# A helical minibinder against an RGS domain

The binder covered a stretch of loops and neighboring helices on an RGS domain-containing protein from Bilateria, a surface that mixes hydrophobic side chains with both kinds of charge. All structures and binding effects described here were computed, and none was measured.

Target sequence: SGRAGADEVLAWGRSFERLVRSPTGRAHFRHFLRGEFSEDNLLFWLACEELRAGTDDTSLPERMRTIYEEYISILSPREVSLDSRAREAINEGMEEPGVGTFDEAQQQIYMLMQRDSYPRFLASEHYRSLLQGAPDKSTAAVSQDSRPVNPRRR

Starting binder, 63 residues: MSRAKKIRVERFERLIKVAEKVGDEEVLEAAEIYFEQLLATDSKRERHYLIEEFRMAILEAMQ

Folding the sequences together gives this model.
Amino acid sequence: SGRAGADEVLAWGRSFERLVRSPTGRAHFRHFLRGEFSEDNLLFWLACEELRAGTDDTSLPERMRTIYEEYISILSPREVSLDSRAREAINEGMEEPGVGTFDEAQQQIYMLMQRDSYPRFLASEHYRSLLQGAPDKSTAAVSQDSRPVNPRRR
Amino acid sequence: MSRAKKIRVERFERLIKVAEKVGDEEVLEAAEIYFEQLLATDSKRERHYLIEEFRMAILEAMQ
């Protein structure tokens, strides 16, 4: 819908903060991260943002436990890559719950993405296509060929 | 070794400690193989699947 997509896409290329604060930007970045097997870094960062925002009626300890089991637990398939110091700070904070328990870990993951994944996203075919306006709206693949337009009844 | 590599090694070592608690000899033997392969590869995809295979082996042994 002719929204400021081009200007917004350019802004994503100049600021990691602008990319991850944009719902549309996050969707594109998440897709890129999935191909690098690191999508959970972004999901963890978002979960920590939501914890800090305090918009959920569930108790703080329950919300923290959910984040811990999903992203910190050693056996979780979504475990994020944290150093020992960040993990120790989290484990200590789980004993006395507070909204800041995950702050150091969140910052490490943000910086990891910013310095590692983000430059590769900007160099990716995905981002380059966005700059060219290829996905105008109903996707560039929709109207031209025998795309897998699944007429699925299921 | 780089910081990223050190963190990956630490993650794998935590999984080994869980496997030791489970006590399944076949899983522990596999851990040695997975660890050597993890150190030998620069492929993000291969590292991902090595960790996933080891994690799943541990979970299966816990059943």

In the starting model, binder helix 1 lay against the target's Ile74, Leu75, Glu79, Ser81 and Arg87, while helix 3 met Phe37, Leu75 and Pro77. In each round a script made one mutation in the template, meaning the best binder up to that point, and the variant was compared with it.

## Round 1: glutamate in place of Arg55

Glutamate in place of Arg55, on helix 3, sharply decreased predicted affinity. The arginine had hydrogen-bonded to the backbone of the target's Leu75 and rested against Leu75 and Pro77. Glutamate is shorter and cannot donate that bond, which may explain why the variant could not be placed reliably. The template was kept.

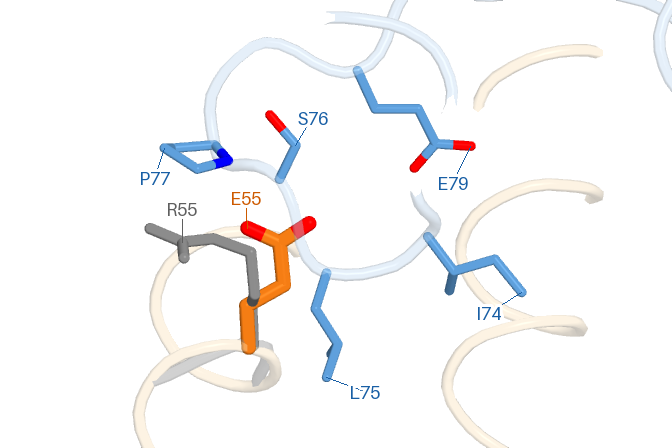
Glutamate (orange) in place of Arg55 (gray), laid onto the earlier pose, with target residues Ile74, Leu75, Ser76, Pro77 and Glu79 in blue. Throughout, dashed lines are the polar contacts of just the one model drawn; the description keeps to bonds found in a majority of the models.

## Round 2: lysine in place of Arg45

With lysine in place of Arg45, on helix 3, predicted binding was essentially unchanged. Both residues lay against the target's Phe37, suggesting that either long, positive side chain could cover the ring. Arg45 stayed.

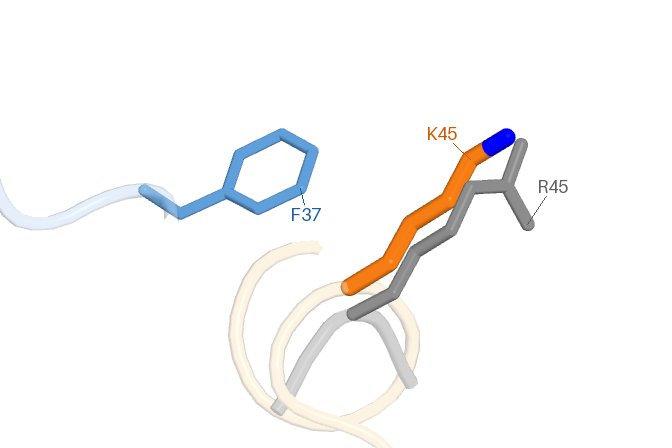
Lysine in place of Arg45, beside the target's Phe37.

## Round 3: glutamate in place of Ala40

Glutamate in place of Ala40 scored level with the template. Neither residue made a lasting contact with the target from this spot on helix 2, so the added charge probably had little to act on. It was not adopted.

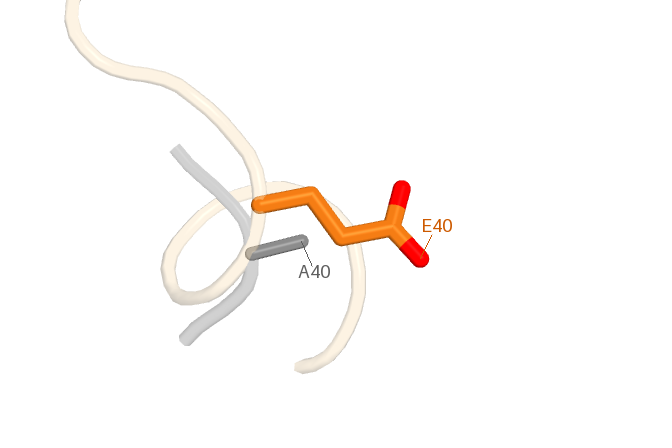
Glutamate in place of Ala40, with no target residue near enough to draw.

## Round 4: lysine in place of Arg14

Lysine in place of Arg14, on helix 1, was predicted to boost binding, and the variant became the template. Lysine kept the salt bridge to the target's Glu79 and remained near the like charge of Arg87. It gave up arginine's close fit against Ile74 and Arg87 but hydrogen-bonded to the Leu82 backbone.

Elsewhere, the binder's Arg3 gained contact with the target's Asp116, Arg8 bonded to the backbone of Phe37, and Arg11 to that of Ile74, while Ile7 left Ser81. The benefit may have come from this wider resettling of the helix.

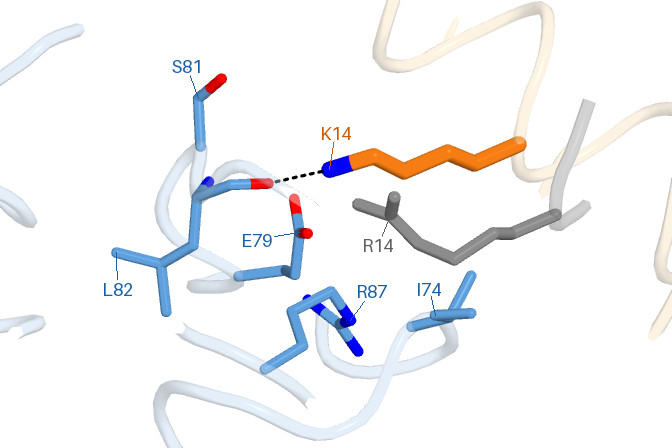
Lysine in place of Arg14, among the target's Ile74, Glu79, Ser81, Leu82 and Arg87.

## Round 5: glutamate in place of Ile7

The calculation disfavored glutamate in place of Ile7, on helix 1. Isoleucine had sat against the target's Leu112, whereas glutamate lay against Ser81, and the binder's Arg11 lost its close fit with Glu79. A charged group was probably a poor substitute in this hydrophobic pairing, and Ile7 was retained.

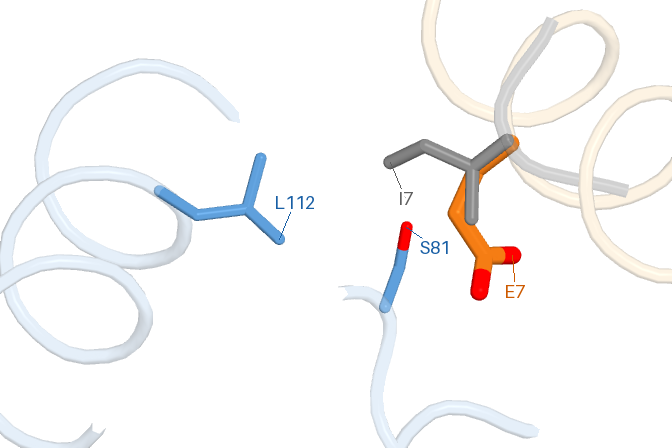
Glutamate in place of Ile7, near the target's Ser81 and Leu112.

## Round 6: tyrosine in place of Arg3

Tyrosine in place of Arg3, early in helix 1, was expected to hurt binding severely. Arginine had leaned on the target's Leu112 and Asp116 and formed a salt bridge with the latter, despite Arg115 nearby. The variant yielded no trustworthy binding mode, perhaps because a neutral ring could not replace that charge pair. It was discarded.

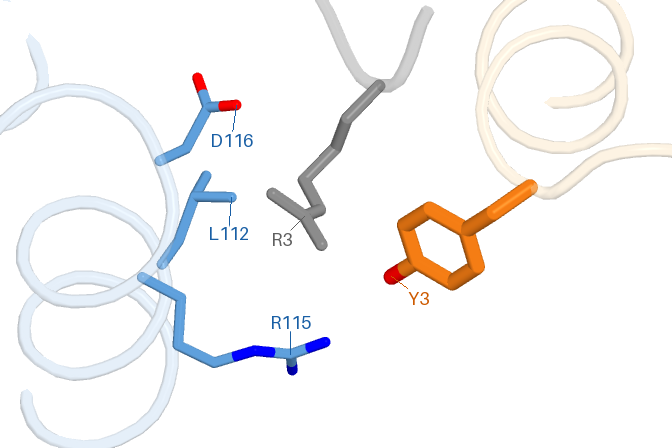
Tyrosine in place of Arg3, laid onto the earlier pose beside the target's Leu112, Arg115 and Asp116.

## Round 7: glutamine in place of Arg47

Predicted affinity increased with glutamine in place of Arg47, on helix 3, and this variant took over as the template. Neither residue held a steady contact with the target. The binder's Tyr49 settled against the target's Phe37, but Arg11 and Lys14 lost their bonds to the Ile74 and Leu82 backbones, and Lys44 lost a salt bridge to Glu36. These shifts did not clearly explain the gain, which was presumably indirect.

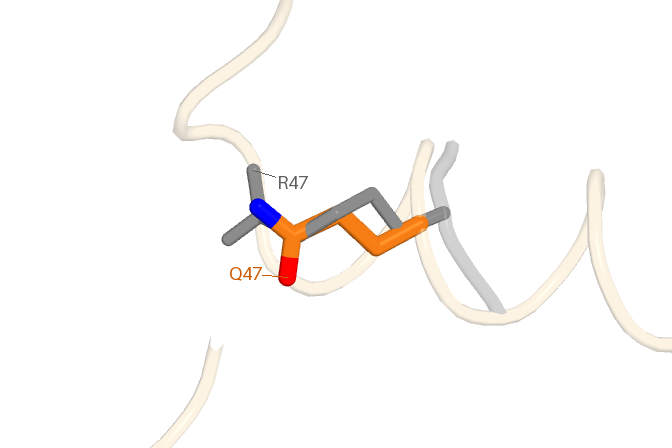
Glutamine in place of Arg47, with no target residue within drawing range.

## Round 8: tyrosine in place of Arg11

Tyrosine in place of Arg11, on helix 1, scored far below the template. Arginine had lain along the target's Glu79, formed a salt bridge with it and hydrogen-bonded to the Ser76 backbone. Tyrosine lacks both the charge and the flexibility that this arrangement seemed to need. The variant's placement was uncertain, and it was dropped.

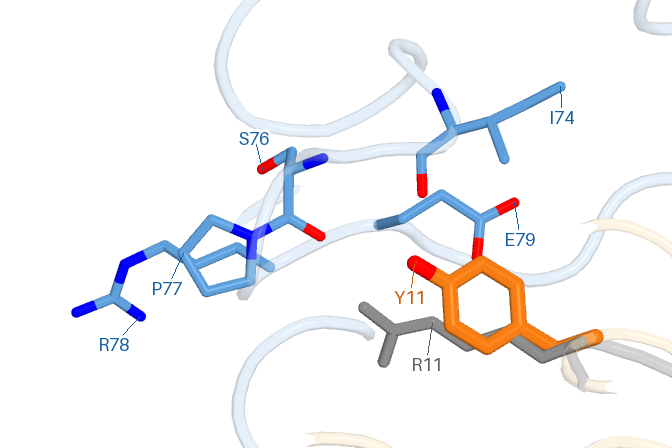
Tyrosine in place of Arg11, laid onto the earlier pose by the target's Ile74, Ser76, Pro77, Arg78 and Glu79.

## Round 9: histidine in place of Arg11

Histidine in place of Arg11 was predicted to diminish binding greatly, and it too gave no dependable complex. Histidine can donate a hydrogen bond, but it is short and mostly neutral. Together, the two ring substitutions suggested that engaging the target's Glu79 and Ser76 took reach and a positive charge. Arg11 remained.

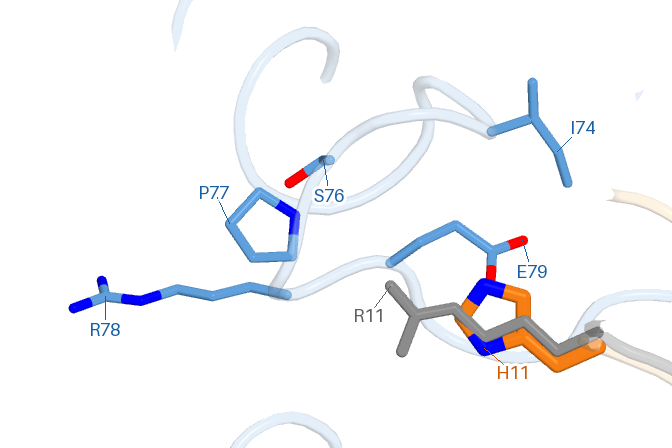
Histidine in place of Arg11, near the target's Ile74, Ser76, Pro77, Arg78 and Glu79.

## Round 10: arginine in place of Met62

Arginine in place of Met62, at the end of helix 3, lowered predicted affinity and was not kept. Like methionine, it touched the target's Leu75. The binder's Ile58 also reached Leu75, while Tyr49 came away from Phe37. An uncharged side chain may simply have suited the leucine better.

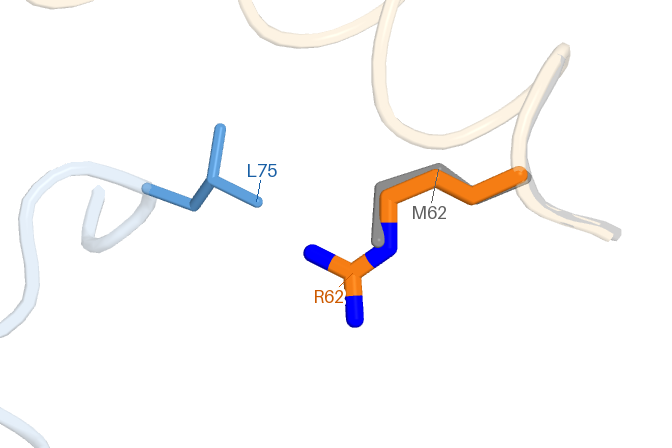
Arginine in place of Met62 beside the target's Leu75, with the old binder laid onto the new pose.

## Round 11: glutamine in place of His48

Glutamine in place of His48, on helix 3, was disfavored by the calculation. It preserved contact with the target's Phe37, and the binder's Lys44 and Ile58 gained contacts with Phe37 and Leu75 respectively, but Tyr49 lost Phe37. The rings of histidine and tyrosine plausibly fitted the phenylalanine better than these replacements did. His48 was retained.

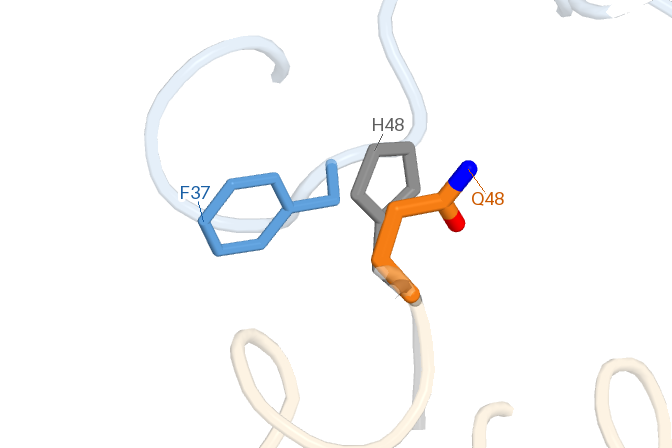
Glutamine in place of His48, next to the target's Phe37.

## Round 12: arginine in place of Lys14

Arginine in place of Lys14 scored above the template and replaced it, undoing the mutation from round 4 while keeping Gln47. Both side chains formed a salt bridge with the target's Glu79 and sat near Arg87, so the contacts did not account for the difference. Lysine had been favored alongside the binder's Arg47, and arginine alongside Gln47. The preference may have depended on that context or on variability in the calculation.

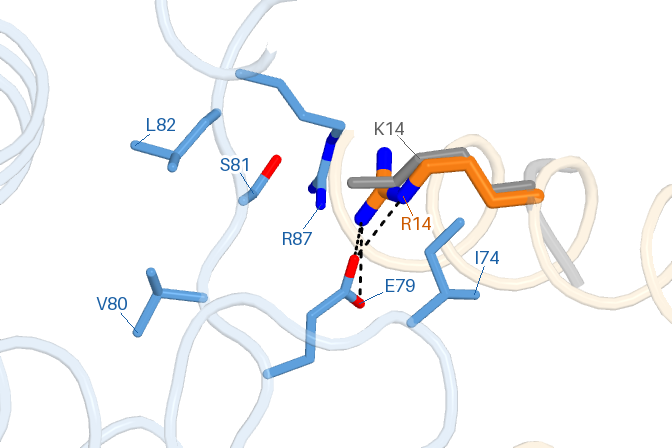
Arginine in place of Lys14, among the target's Ile74, Glu79, Val80, Ser81, Leu82 and Arg87.

## Round 13: glutamine in place of Arg8

Glutamine in place of Arg8, on helix 1, was expected to hurt binding. Arginine had hydrogen-bonded to the backbone of the target's Glu36 and Phe37. Glutamine, probably too short to reach, held no lasting contact, and the binder's Tyr49 again slipped off Phe37. The template stood.

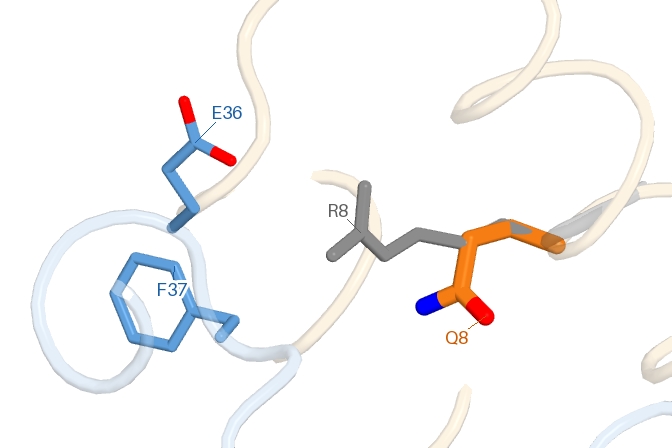
Glutamine in place of Arg8, near the target's Glu36 and Phe37.

## Round 14: proline in place of Arg14

Predicted affinity fell steeply with proline in place of Arg14, and the variant was set aside. Proline cannot form the salt bridge to the target's Glu79, and it lacks the backbone hydrogen that a residue in mid-helix normally donates. Either defect could explain why no convincing complex emerged.

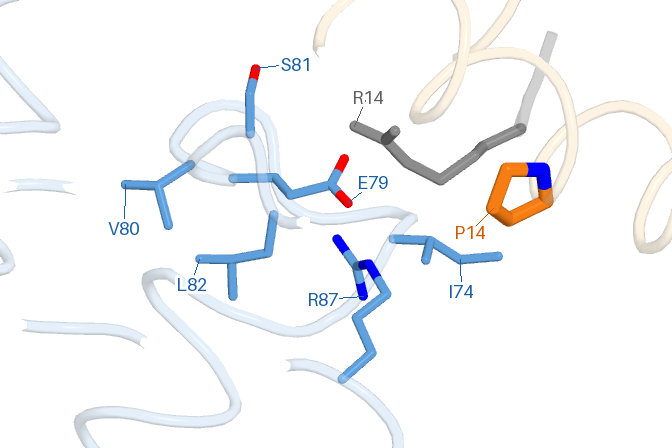
Proline in place of Arg14, by the target's Ile74, Glu79, Val80, Ser81, Leu82 and Arg87.

## Round 15: glutamate in place of Arg14

The calculation strongly disfavored glutamate in place of Arg14. Glutamate formed a salt bridge with the target's Arg87 and touched Ile74 and Ser84, but the bridge to Glu79 disappeared, and the binder's Arg3 lost contact with Arg115. Pairing with Glu79 apparently mattered more than relieving the repulsion from Arg87, a reading consistent with lysine and proline as well. Arg14 stayed.

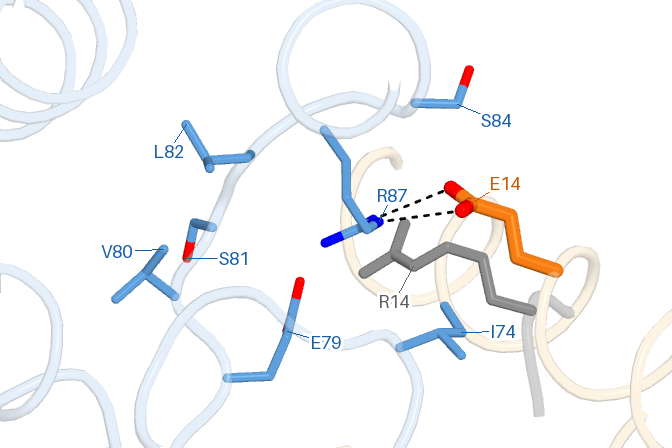
Glutamate in place of Arg14, with the target's Ile74, Glu79, Ser84 and Arg87 among the residues drawn.

## Round 16: isoleucine in place of Leu59

Isoleucine in place of Leu59, on helix 3, made no clear difference to predicted binding. Leucine had rested on the target's Leu75, which isoleucine only grazed. The binder's Val18, Arg55 and Met62 also covered Leu75 in the template, perhaps making this contact dispensable. Leu59 was kept.

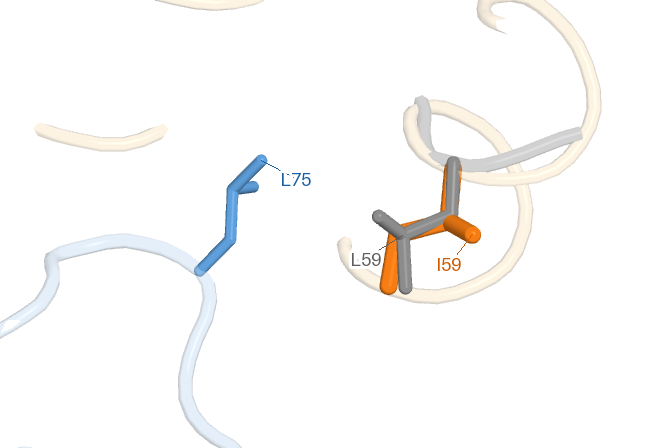
Isoleucine in place of Leu59, near the target's Leu75.

## Round 17: valine in place of Ile7

Valine in place of Ile7 scored about the same as the template and was not carried forward. It kept contact with the target's Leu112 but not with Ser81. Taken with the glutamate result, this suggested that Leu112 was the more valuable partner.

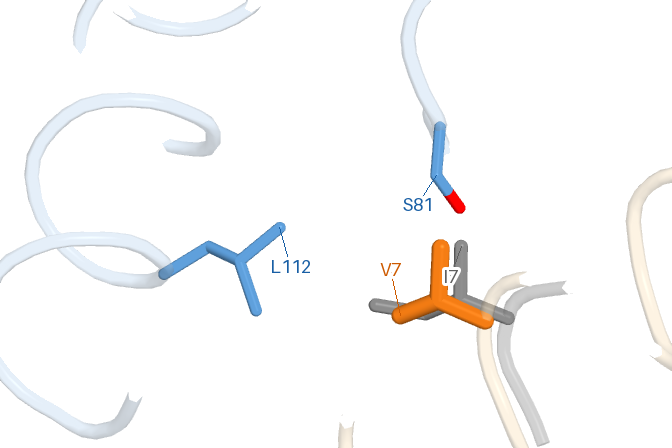
Valine in place of Ile7, beside the target's Ser81 and Leu112.

## The resulting design

The best design was the template from round 12, which scored far above the starting binder and had a confidently modelled interface. It differed from the start only by glutamine in place of Arg47. Since that residue had no steady target contact, the large predicted gain lacked a direct structural explanation.

Final binder: MSRAKKIRVERFERLIKVAEKVGDEEVLEAAEIYFEQLLATDSKREQHYLIEEFRMAILEAMQ

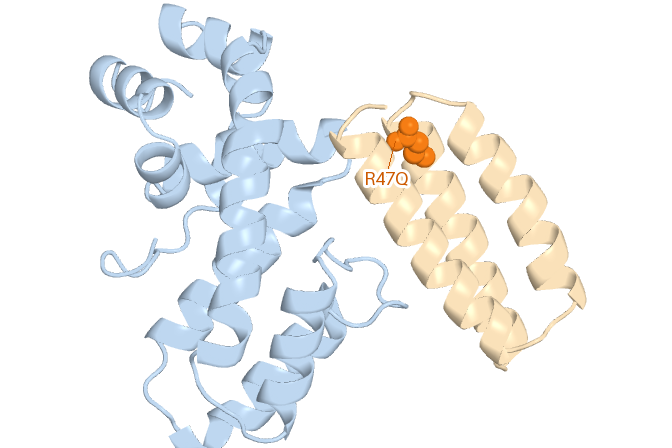
The final complex, with the target in pale blue, the binder in pale orange and Gln47 as orange spheres.

## What the predictions favored on this target

The predictions favored long, positive binder side chains facing the target's acidic residues and exposed loop backbone. Arg3 paired with Asp116, and Arg11 and Arg14 with Glu79, while Arg8, Arg11 and Arg55 bonded to the backbone at Glu36 and Phe37, Ser76, and Leu75 respectively. Lysine could also serve at position 14.

At the target's hydrophobic spots, the calculation preferred isoleucine or valine at binder position 7 against Leu112, and methionine over arginine at 62 against Leu75. Around the target's Phe37, it favored histidine over glutamine at 48 and accepted arginine or lysine at 45. The binder's Tyr49 lost that ring in several disfavored variants, although it was never mutated itself. Away from the interface, glutamine was favored over arginine at 47.

The costliest changes in the predictions were the rings tried at binder positions 3 and 11, glutamate at 14 or 55, and proline at 14. Glutamate at 7 and glutamine at 8 were also worth avoiding. Even a new salt bridge to the target's Arg87 did not make up, in the calculation, for losing the one to Glu79.